Q: A methionine sits on a strand of this target, in a site that mixes hydrophobic and charged side chains. The protein is the RCK C-terminal domain of Ktr system potassium uptake protein A from Vibrio alginolyticus, and the binder is an antibody Fv.

Target: KRVLEFHPLGSGLAMTEFVVGSRLMGKTLSDLALCKVEGVQVLGYKRGPEIIKAPDMSTTLEIGDLIIVVGPQDKLANKLKSL

Starting antibody: VH: EVQLVQSGAEVKKPGASVKVSCKASGYTSSIPKFHWVRQAPGQGLEWIGGIIPFFDITKYRQKFQGRVTMTADTSTSTVYMELSSLRSEDTAVYYCARRERVYDDENKPRYKVVWGQGTLVTVSS VL: DVQVTQSPSSLSASVGDRVTITCRSSQSVRDLLGYNRLSWYLHKPGKAPQLLIYEGSNRASGVPDRFSGSGSGTDFTLTISSLQPEDFATYYCMQSLDGLNTFGQGTKVEIK

Here is the predicted structure of the unmutated complex.
């Protein structure tokens, strides 16, 4: 249901994209607990044509939002499975 | 559907620089990442580098490091590749490309690559 | 840098033939998630390249079933089960491990 992309950056790091579905709508970026994972940072999100960098972590998620994160590939993959 | 339109052919002298543009239009569901690939006459495909415009991330093949610069204007959805200190062996067709995620009949993600039409750069004395 | 070498450099074949092309990388192209970062492309003169196979074995959108990819790690094979007239072209493998991409030297498939 959620579609993920990984963009390798070298040294086991990647930038990844995932789509907000109905299970995540209404939550905030902070609620996702992405930054609690070592080495993972939220870079921004895309809403329609707009890309918002360094977003306010209190931002409320909407269906169709594309969340952009960076971090170690294995830690990203494991964290995104739990969402 | 994403479409990539490149700038027109260029003729340059050795030692000059060339800047090729690639304008993206159409719908896209992912963060733009563009690649530049060239093919010289009688030669195979050669990857030059790539750019993720929104985060200013570039990566270049070592062979081109120091001679290539990739930039973007996100307001016009245009990426650029500039190659300096041109030599005759830089004569090639230069392509921009973007991987795009699409969905099949079973609503499963698949990939395709959208290419620009190519830009012939001729370097001659 | 990861090097990739194709074999053969060229071949002659007839419509209906089964064609196999191999690609060997100088080191494993399997990433930390277990994906084989190896793709296959088709290229005809005067046209842009076309992605055929990604991640070693996945067919790209719109690619006919006669194209298949197999292998893992360092050794990969592209198979065309029954060559069609539109398949006479040059084929390239490409590794994309760690965000640096390398094309093989190409395999030209010519009509016998």
């Amino acid at each position: 249901k959620r579609v993920l992309e990984f963009h390798p950056l070298g040294s086991g790091l990647a930038m990844t994209e995932f789509v907000v579905g109905s299970r995540l709508m209404g939550k905030t970026l902070s609620d996702l607990a992405l930054c609690k994972v070592e080495g993972v940072q939220v870079l921004g999100y895309k809403r329609g044509p707009e890309i918002i960098k360094a977003p306010d972590m209190s931002t409320t998620l909407e269906i169709g939002d594309l969340i952009i994160v960076v971090g170690p590939q294995d830690k990203l993959a494991n964290k995104l499975k739990s969402l | 559907e994403v479409q990539l339109v490149q700038s027109g052919a260029e003729v340059k002298k050795p030692g000059a620089s060339v800047k090729v543009s690639c304008k993206a239009s159409g719908y896209t569901s992912s963060i733009p990442k563009f690649h530049w690939v060239r093919q010289a006459p009688g030669q195979g495909l050669e990857w030059i580098g790539g750019i993720i415009p929104f985060f200013d991330i570039t990566k270049y093949r070592q062979k081109f490091q120091g001679r290539v610069t990739m930039t973007a204007d996100t307001s016009t959805s245009t990426v650029y590749m500039e190659l300096s200190s041109l030599r005759s062996e830089d004569t090639a067709v230069y392509y921009c490309a973007r991987r795009e995620r699409v969905y099949d009949d079973e609503n499963k993600p698949r990939y395709k690559v959208v290419w620009g039409q190519g830009t012939l750069v001729t370097v001659s004395s | 840098d990861v090097q990739v070498t194709q074999s053969p450099s060229s071949l002659s074949a007839s419509v209906g033939d089964r064609v196999t092309i191999t690609c060997r990388s100088s080191q494993s192209v399997r990433d930390l998630l277990g994906y084989n970062r190896l793709s296959w492309y088709l290229h005809k003169p005067g046209k842009a390249p076309q992605l055929l196979i990604y991640e070693g074995s996945n067919r790209a959108s719109g690619v006919p079933d006669r194209f298949s990819g197999s292998g893992s790690g360092t050794d990969f094979t592209l198979t065309i089960s029954s060559l069609q007239p539109e398949d006479f072209a040059t084929y390239y493998c490409m590794q994309s491990l760690d965000g640096l991409n390398t094309f093989g030297q190409g395999t030209k498939v010519e009509i016998k």

How do they meet?

A: That methionine, target Met15, touches heavy-chain Ile52 and Phe55, numbering each chain sequentially. Heavy-chain Ile31 lies against a neighbouring patch, and heavy-chain Arg99 forms a salt bridge with target Glu5. All structures and binding effects here are computed predictions, not measurements.

Q: With the start as the reference, what does heavy-chain I31V do?

A: It ranks about the same, so the reference stays. In CDR-H1, isoleucine touches target Glu17, Lys46, Ile51, Leu66 and Ile68. The shorter valine gives up Lys46 and Leu66, apparently at little net cost.

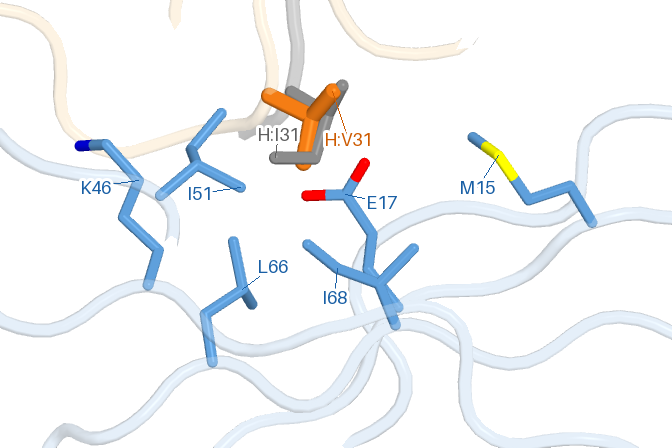
Heavy-chain I31V beside target Glu17, Ile51 and Ile68, with the old side chain gray, the new one orange and target residues blue. Each close-up shows one of several predicted models, with close polar atoms joined by dashes; the text counts only contacts that most of the models share.

Q: And heavy-chain R101M, in CDR-H3?

A: This mutation is predicted to impair binding and is dropped. Arginine has no stable contact here, while methionine reaches target Val19. However, the antibody shifts, separating heavy-chain Ile52 from target Met15 and breaking a hydrogen bond to target Lys53, which may outweigh the gain.

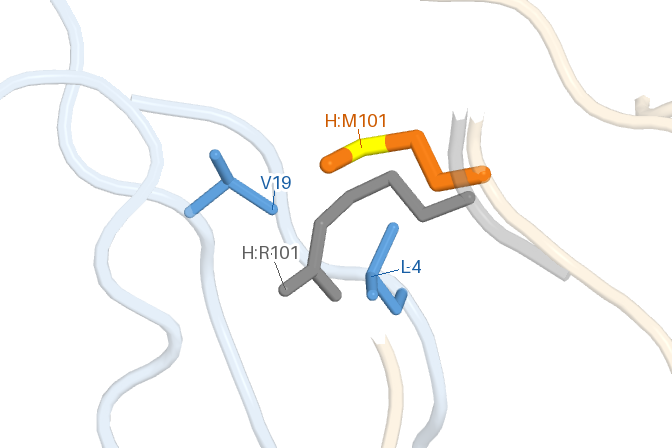
Heavy-chain R101M near target Leu4 and Val19, with the old binder overlaid on the new pose.

Q: What about heavy-chain F54V, in CDR-H2?

A: The design ranks higher and becomes the reference. Phenylalanine touches target Ile51 and makes a backbone hydrogen bond to target Lys53; valine rests against both residues. A compact, branched side chain may fit better between them.

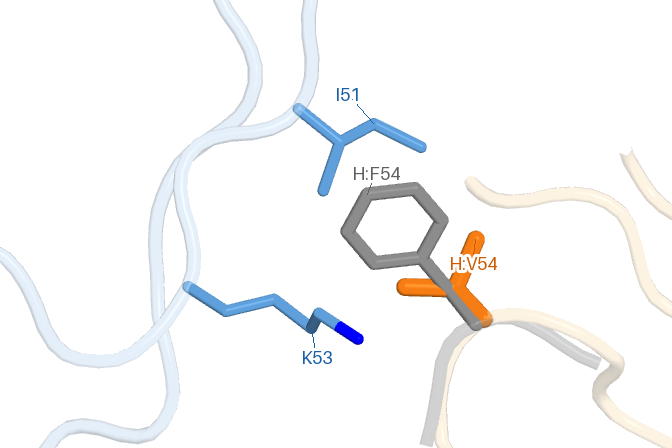
Heavy-chain F54V beside target Ile51 and Lys53.

Q: Suppose heavy-chain I31H, K33L and Y103M come together?

A: They rank far lower and are discarded. Beforehand, heavy-chain Lys33 and Tyr103 only graze target His7 and Leu4, respectively; afterwards, the antibody cannot be placed reliably. Polar histidine might suit the largely hydrophobic patch around heavy-chain Ile31 poorly, but no single mutation can be blamed.

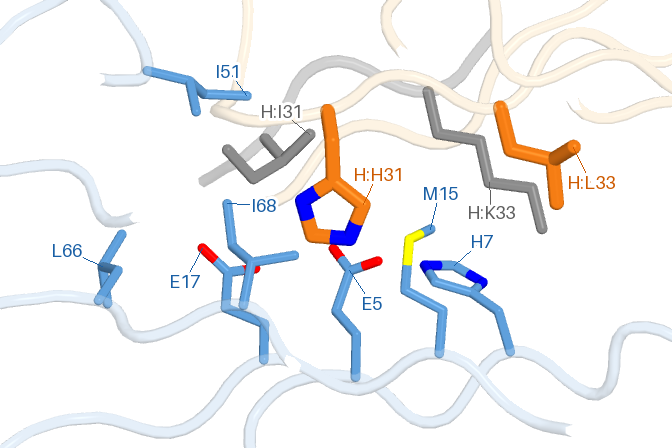
Heavy-chain I31H and K33L near target His7, Met15, Glu17 and Ile51.

Q: How does heavy-chain S30W fare?

A: It is predicted to impair binding severely and is not kept. This CDR-H1 serine brushes target Glu17, Lys46 and Leu66. Tryptophan may be too bulky there, though the resulting complex is too uncertain to show a cause.

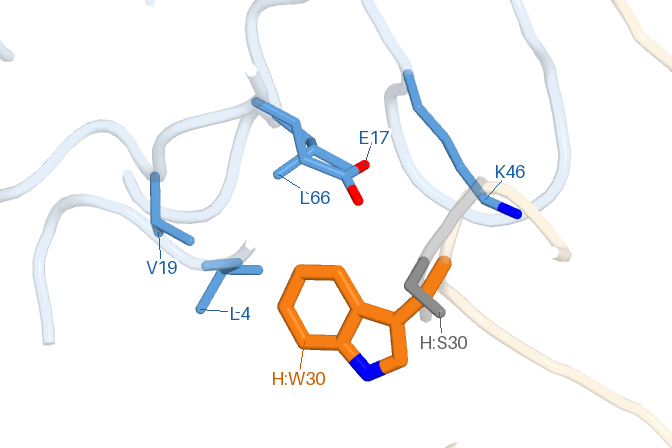
Heavy-chain S30W near target Glu17, Lys46 and Leu66.

Q: And heavy-chain S30T?

A: The ranking hardly moves, and the reference stands. Threonine replaces serine's glancing contacts with one to target Glu5. Heavy-chain Arg99 gains a salt bridge to that glutamate while heavy-chain Arg101 lets go of target Leu4, so gains and losses may cancel.

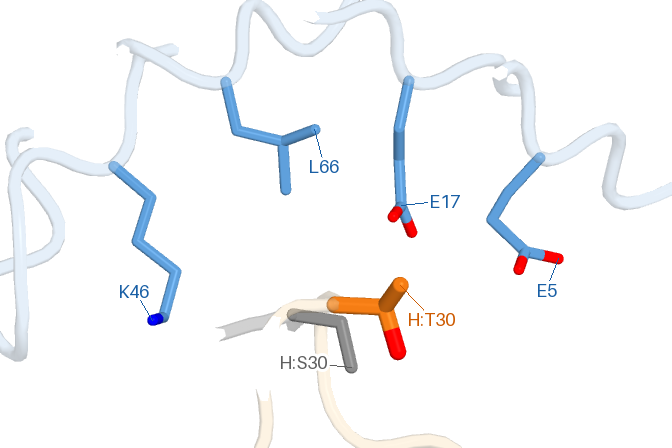
Heavy-chain S30T with target Glu5, Glu17, Lys46 and Leu66.

Q: What does heavy-chain R101M do on the current reference?

A: Again it ranks lower and is set aside. Arginine now lies against target Leu4 and hydrogen-bonds to its backbone. Methionine keeps the nonpolar contact, but its side chain cannot donate that bond, suggesting this position benefits from a polar tip.

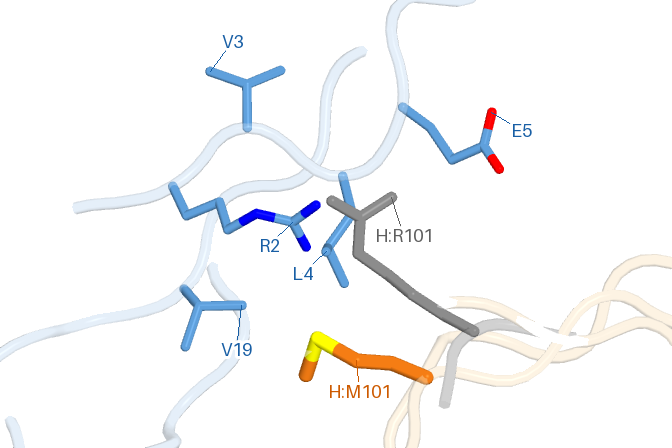
Heavy-chain R101M beside target Val3, Leu4 and Glu5.

Q: What happens with heavy-chain Y111L, also in CDR-H3?

A: Predicted binding is impaired, so tyrosine stays. It hydrogen-bonds to target Glu5 and the backbone of target Leu4. Leucine, shorter and lacking a hydroxyl, finds no lasting contact, which plausibly explains the decline.

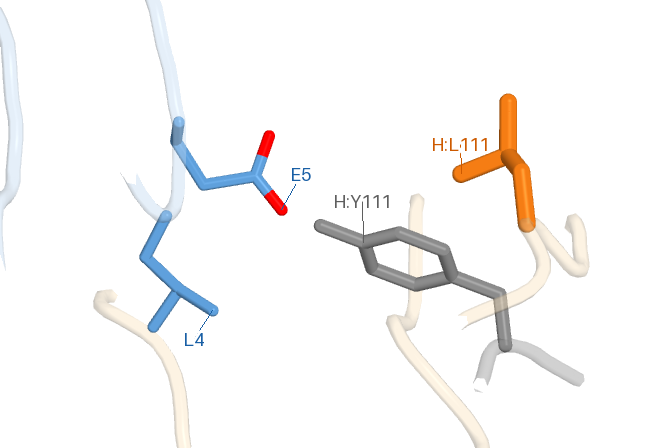
Heavy-chain Y111L beside target Leu4 and Glu5.

Q: And heavy-chain I31V together with N107Y?

A: This design ranks slightly higher, and both mutations enter the reference. Valine again holds target Glu17, Ile51 and Ile68, while neither asparagine nor tyrosine at the CDR-H3 position steadily touches the target. I31V alone was neutral on an earlier reference, which hints at N107Y, but the contacts do not explain the gain.

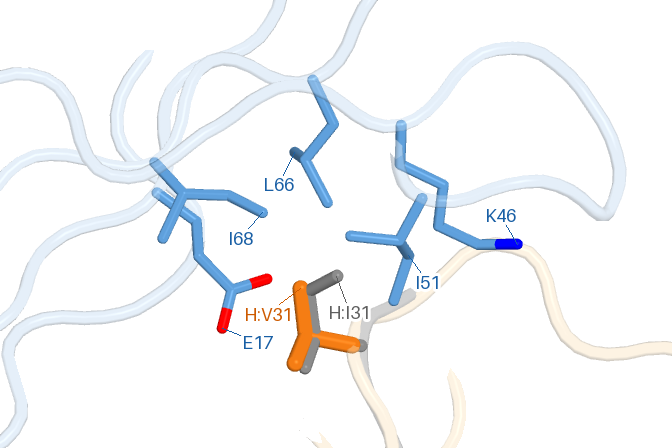
Heavy-chain I31V among target Glu17, Ile51 and Ile68.

Q: What about heavy-chain S30G and K33T with light-chain Y35I?

A: Together they are predicted to improve binding, and all are carried forward. Glycine makes a backbone hydrogen bond to target Lys46, which serine only brushed, perhaps because its backbone turns more freely. Threonine just reaches target His7, where lysine had no stable contact. The light-chain position engages the target neither before nor after. Credit belongs to the set.

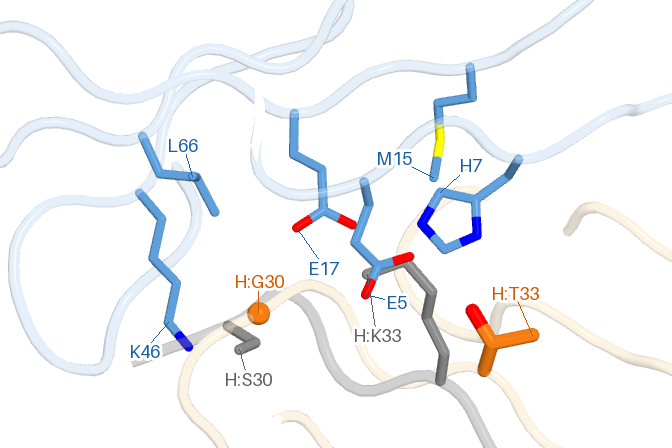
Heavy-chain S30G and K33T near target His7 and Lys46.

Q: How do heavy-chain R101K and Y111K compare?

A: They rank level with the reference, which is retained. Lys101 reproduces arginine's contacts in this model, including the hydrogen bond to the target Leu4 backbone and a salt bridge to target Glu5. Lys111 trades tyrosine's hydrogen bonds for its own salt bridge to that glutamate. Lysine seems to supply the polar partner that methionine and leucine could not.

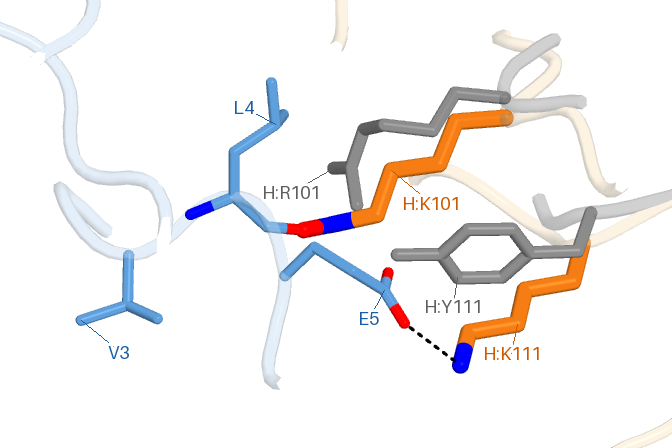
Heavy-chain R101K and Y111K beside target Val3, Leu4 and Glu5.

Q: What do light-chain V29L and R37K do in CDR-L1?

A: The pair ranks higher and becomes the reference. Arginine only skims target Phe6, whereas lysine hydrogen-bonds to its backbone; light-chain position 29 has no steady contact either way. Elsewhere, heavy-chain Tyr103 gains target Glu17 and Leu66, while heavy-chain Gly30 loses its hydrogen bond. The benefit may be partly indirect, and neither mutation is isolated.

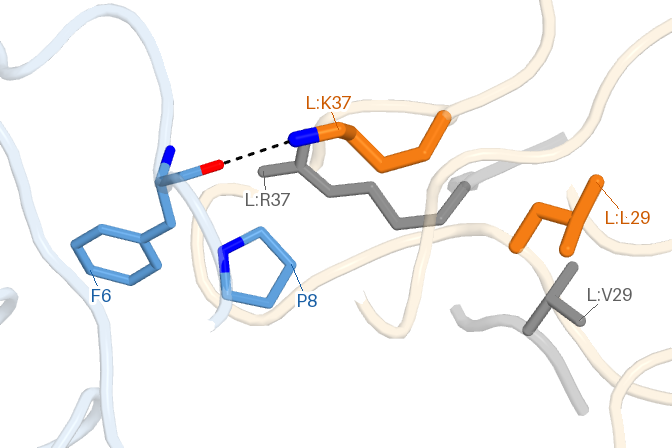
Light-chain R37K and V29L with target Phe6 and Pro8.

Q: And heavy-chain V54L with K108G?

A: That design ranks lower and is dropped. Leucine keeps valine's contact with target Ile51 and its backbone hydrogen bond to target Lys53, but neither it nor heavy-chain Phe55 now nestles against that lysine. This fits a preference for a compact residue, although K108G, without stable target contacts before or after, could contribute by loosening CDR-H3.

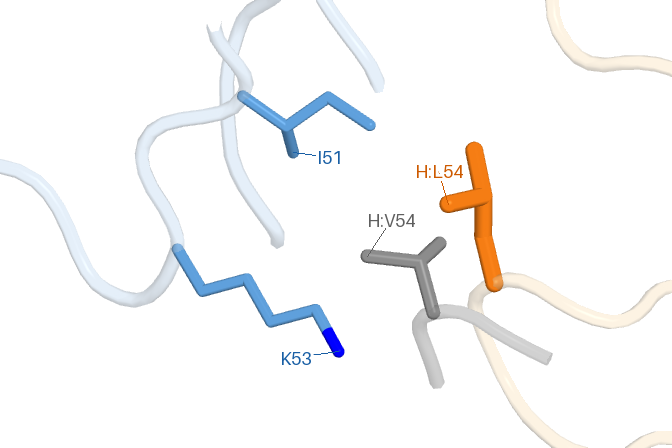
Heavy-chain V54L beside target Ile51 and Lys53.

Q: What does heavy-chain P109S do?

A: It is predicted to improve binding and is kept. Serine meets target Val3, where proline had no lasting contact. Heavy-chain Tyr103 also reaches that valine, and heavy-chain Glu106 hydrogen-bonds to it backbone to backbone. Removing proline's ring may let CDR-H3 settle along this segment, although light-chain Lys37 loses its bond to target Phe6.

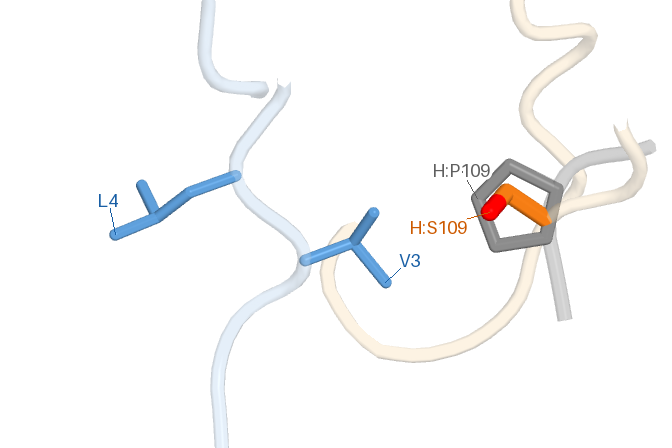
Heavy-chain P109S beside target Val3 and Leu4.

Q: Which design is best overall?

A: This last one, which ranks far higher than the start and has a confidently predicted interface. It carries heavy-chain S30G, I31V, K33T, F54V, N107Y and P109S, plus light-chain V29L, Y35I and R37K.

Its sequence: VH: EVQLVQSGAEVKKPGASVKVSCKASGYTSGVPTFHWVRQAPGQGLEWIGGIIPVFDITKYRQKFQGRVTMTADTSTSTVYMELSSLRSEDTAVYYCARRERVYDDEYKSRYKVVWGQGTLVTVSS VL: DVQVTQSPSSLSASVGDRVTITCRSSQSLRDLLGINKLSWYLHKPGKAPQLLIYEGSNRASGVPDRFSGSGSGTDFTLTISSLQPEDFATYYCMQSLDGLNTFGQGTKVEIK

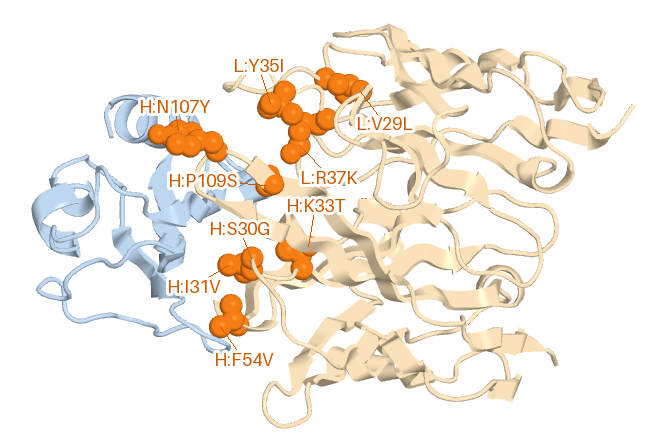
The whole final complex, with the target pale blue, the binder pale orange and side chains that differ from the start as orange spheres.

Q: So what does this target want from a binder?

A: The predictions favor a hydrophobic centre, with heavy-chain Val31, Ile52 and Phe55 around target Met15 and a compact heavy-chain Val54 against target Ile51. Light-chain Leu33 adds nonpolar contact with target Leu4 and Phe6.

Near target Glu5, they favor a positive side chain at heavy-chain position 101 and one capable of hydrogen bonding at 111. They also favor a CDR-H3 that lies along target Val3, through heavy-chain Tyr103, Ser109 and the Glu106 backbone.

In the heavy chain, the predictions argue against great bulk at position 30, larger hydrophobic residues at 54, proline at 109 and purely nonpolar side chains at 101 or 111.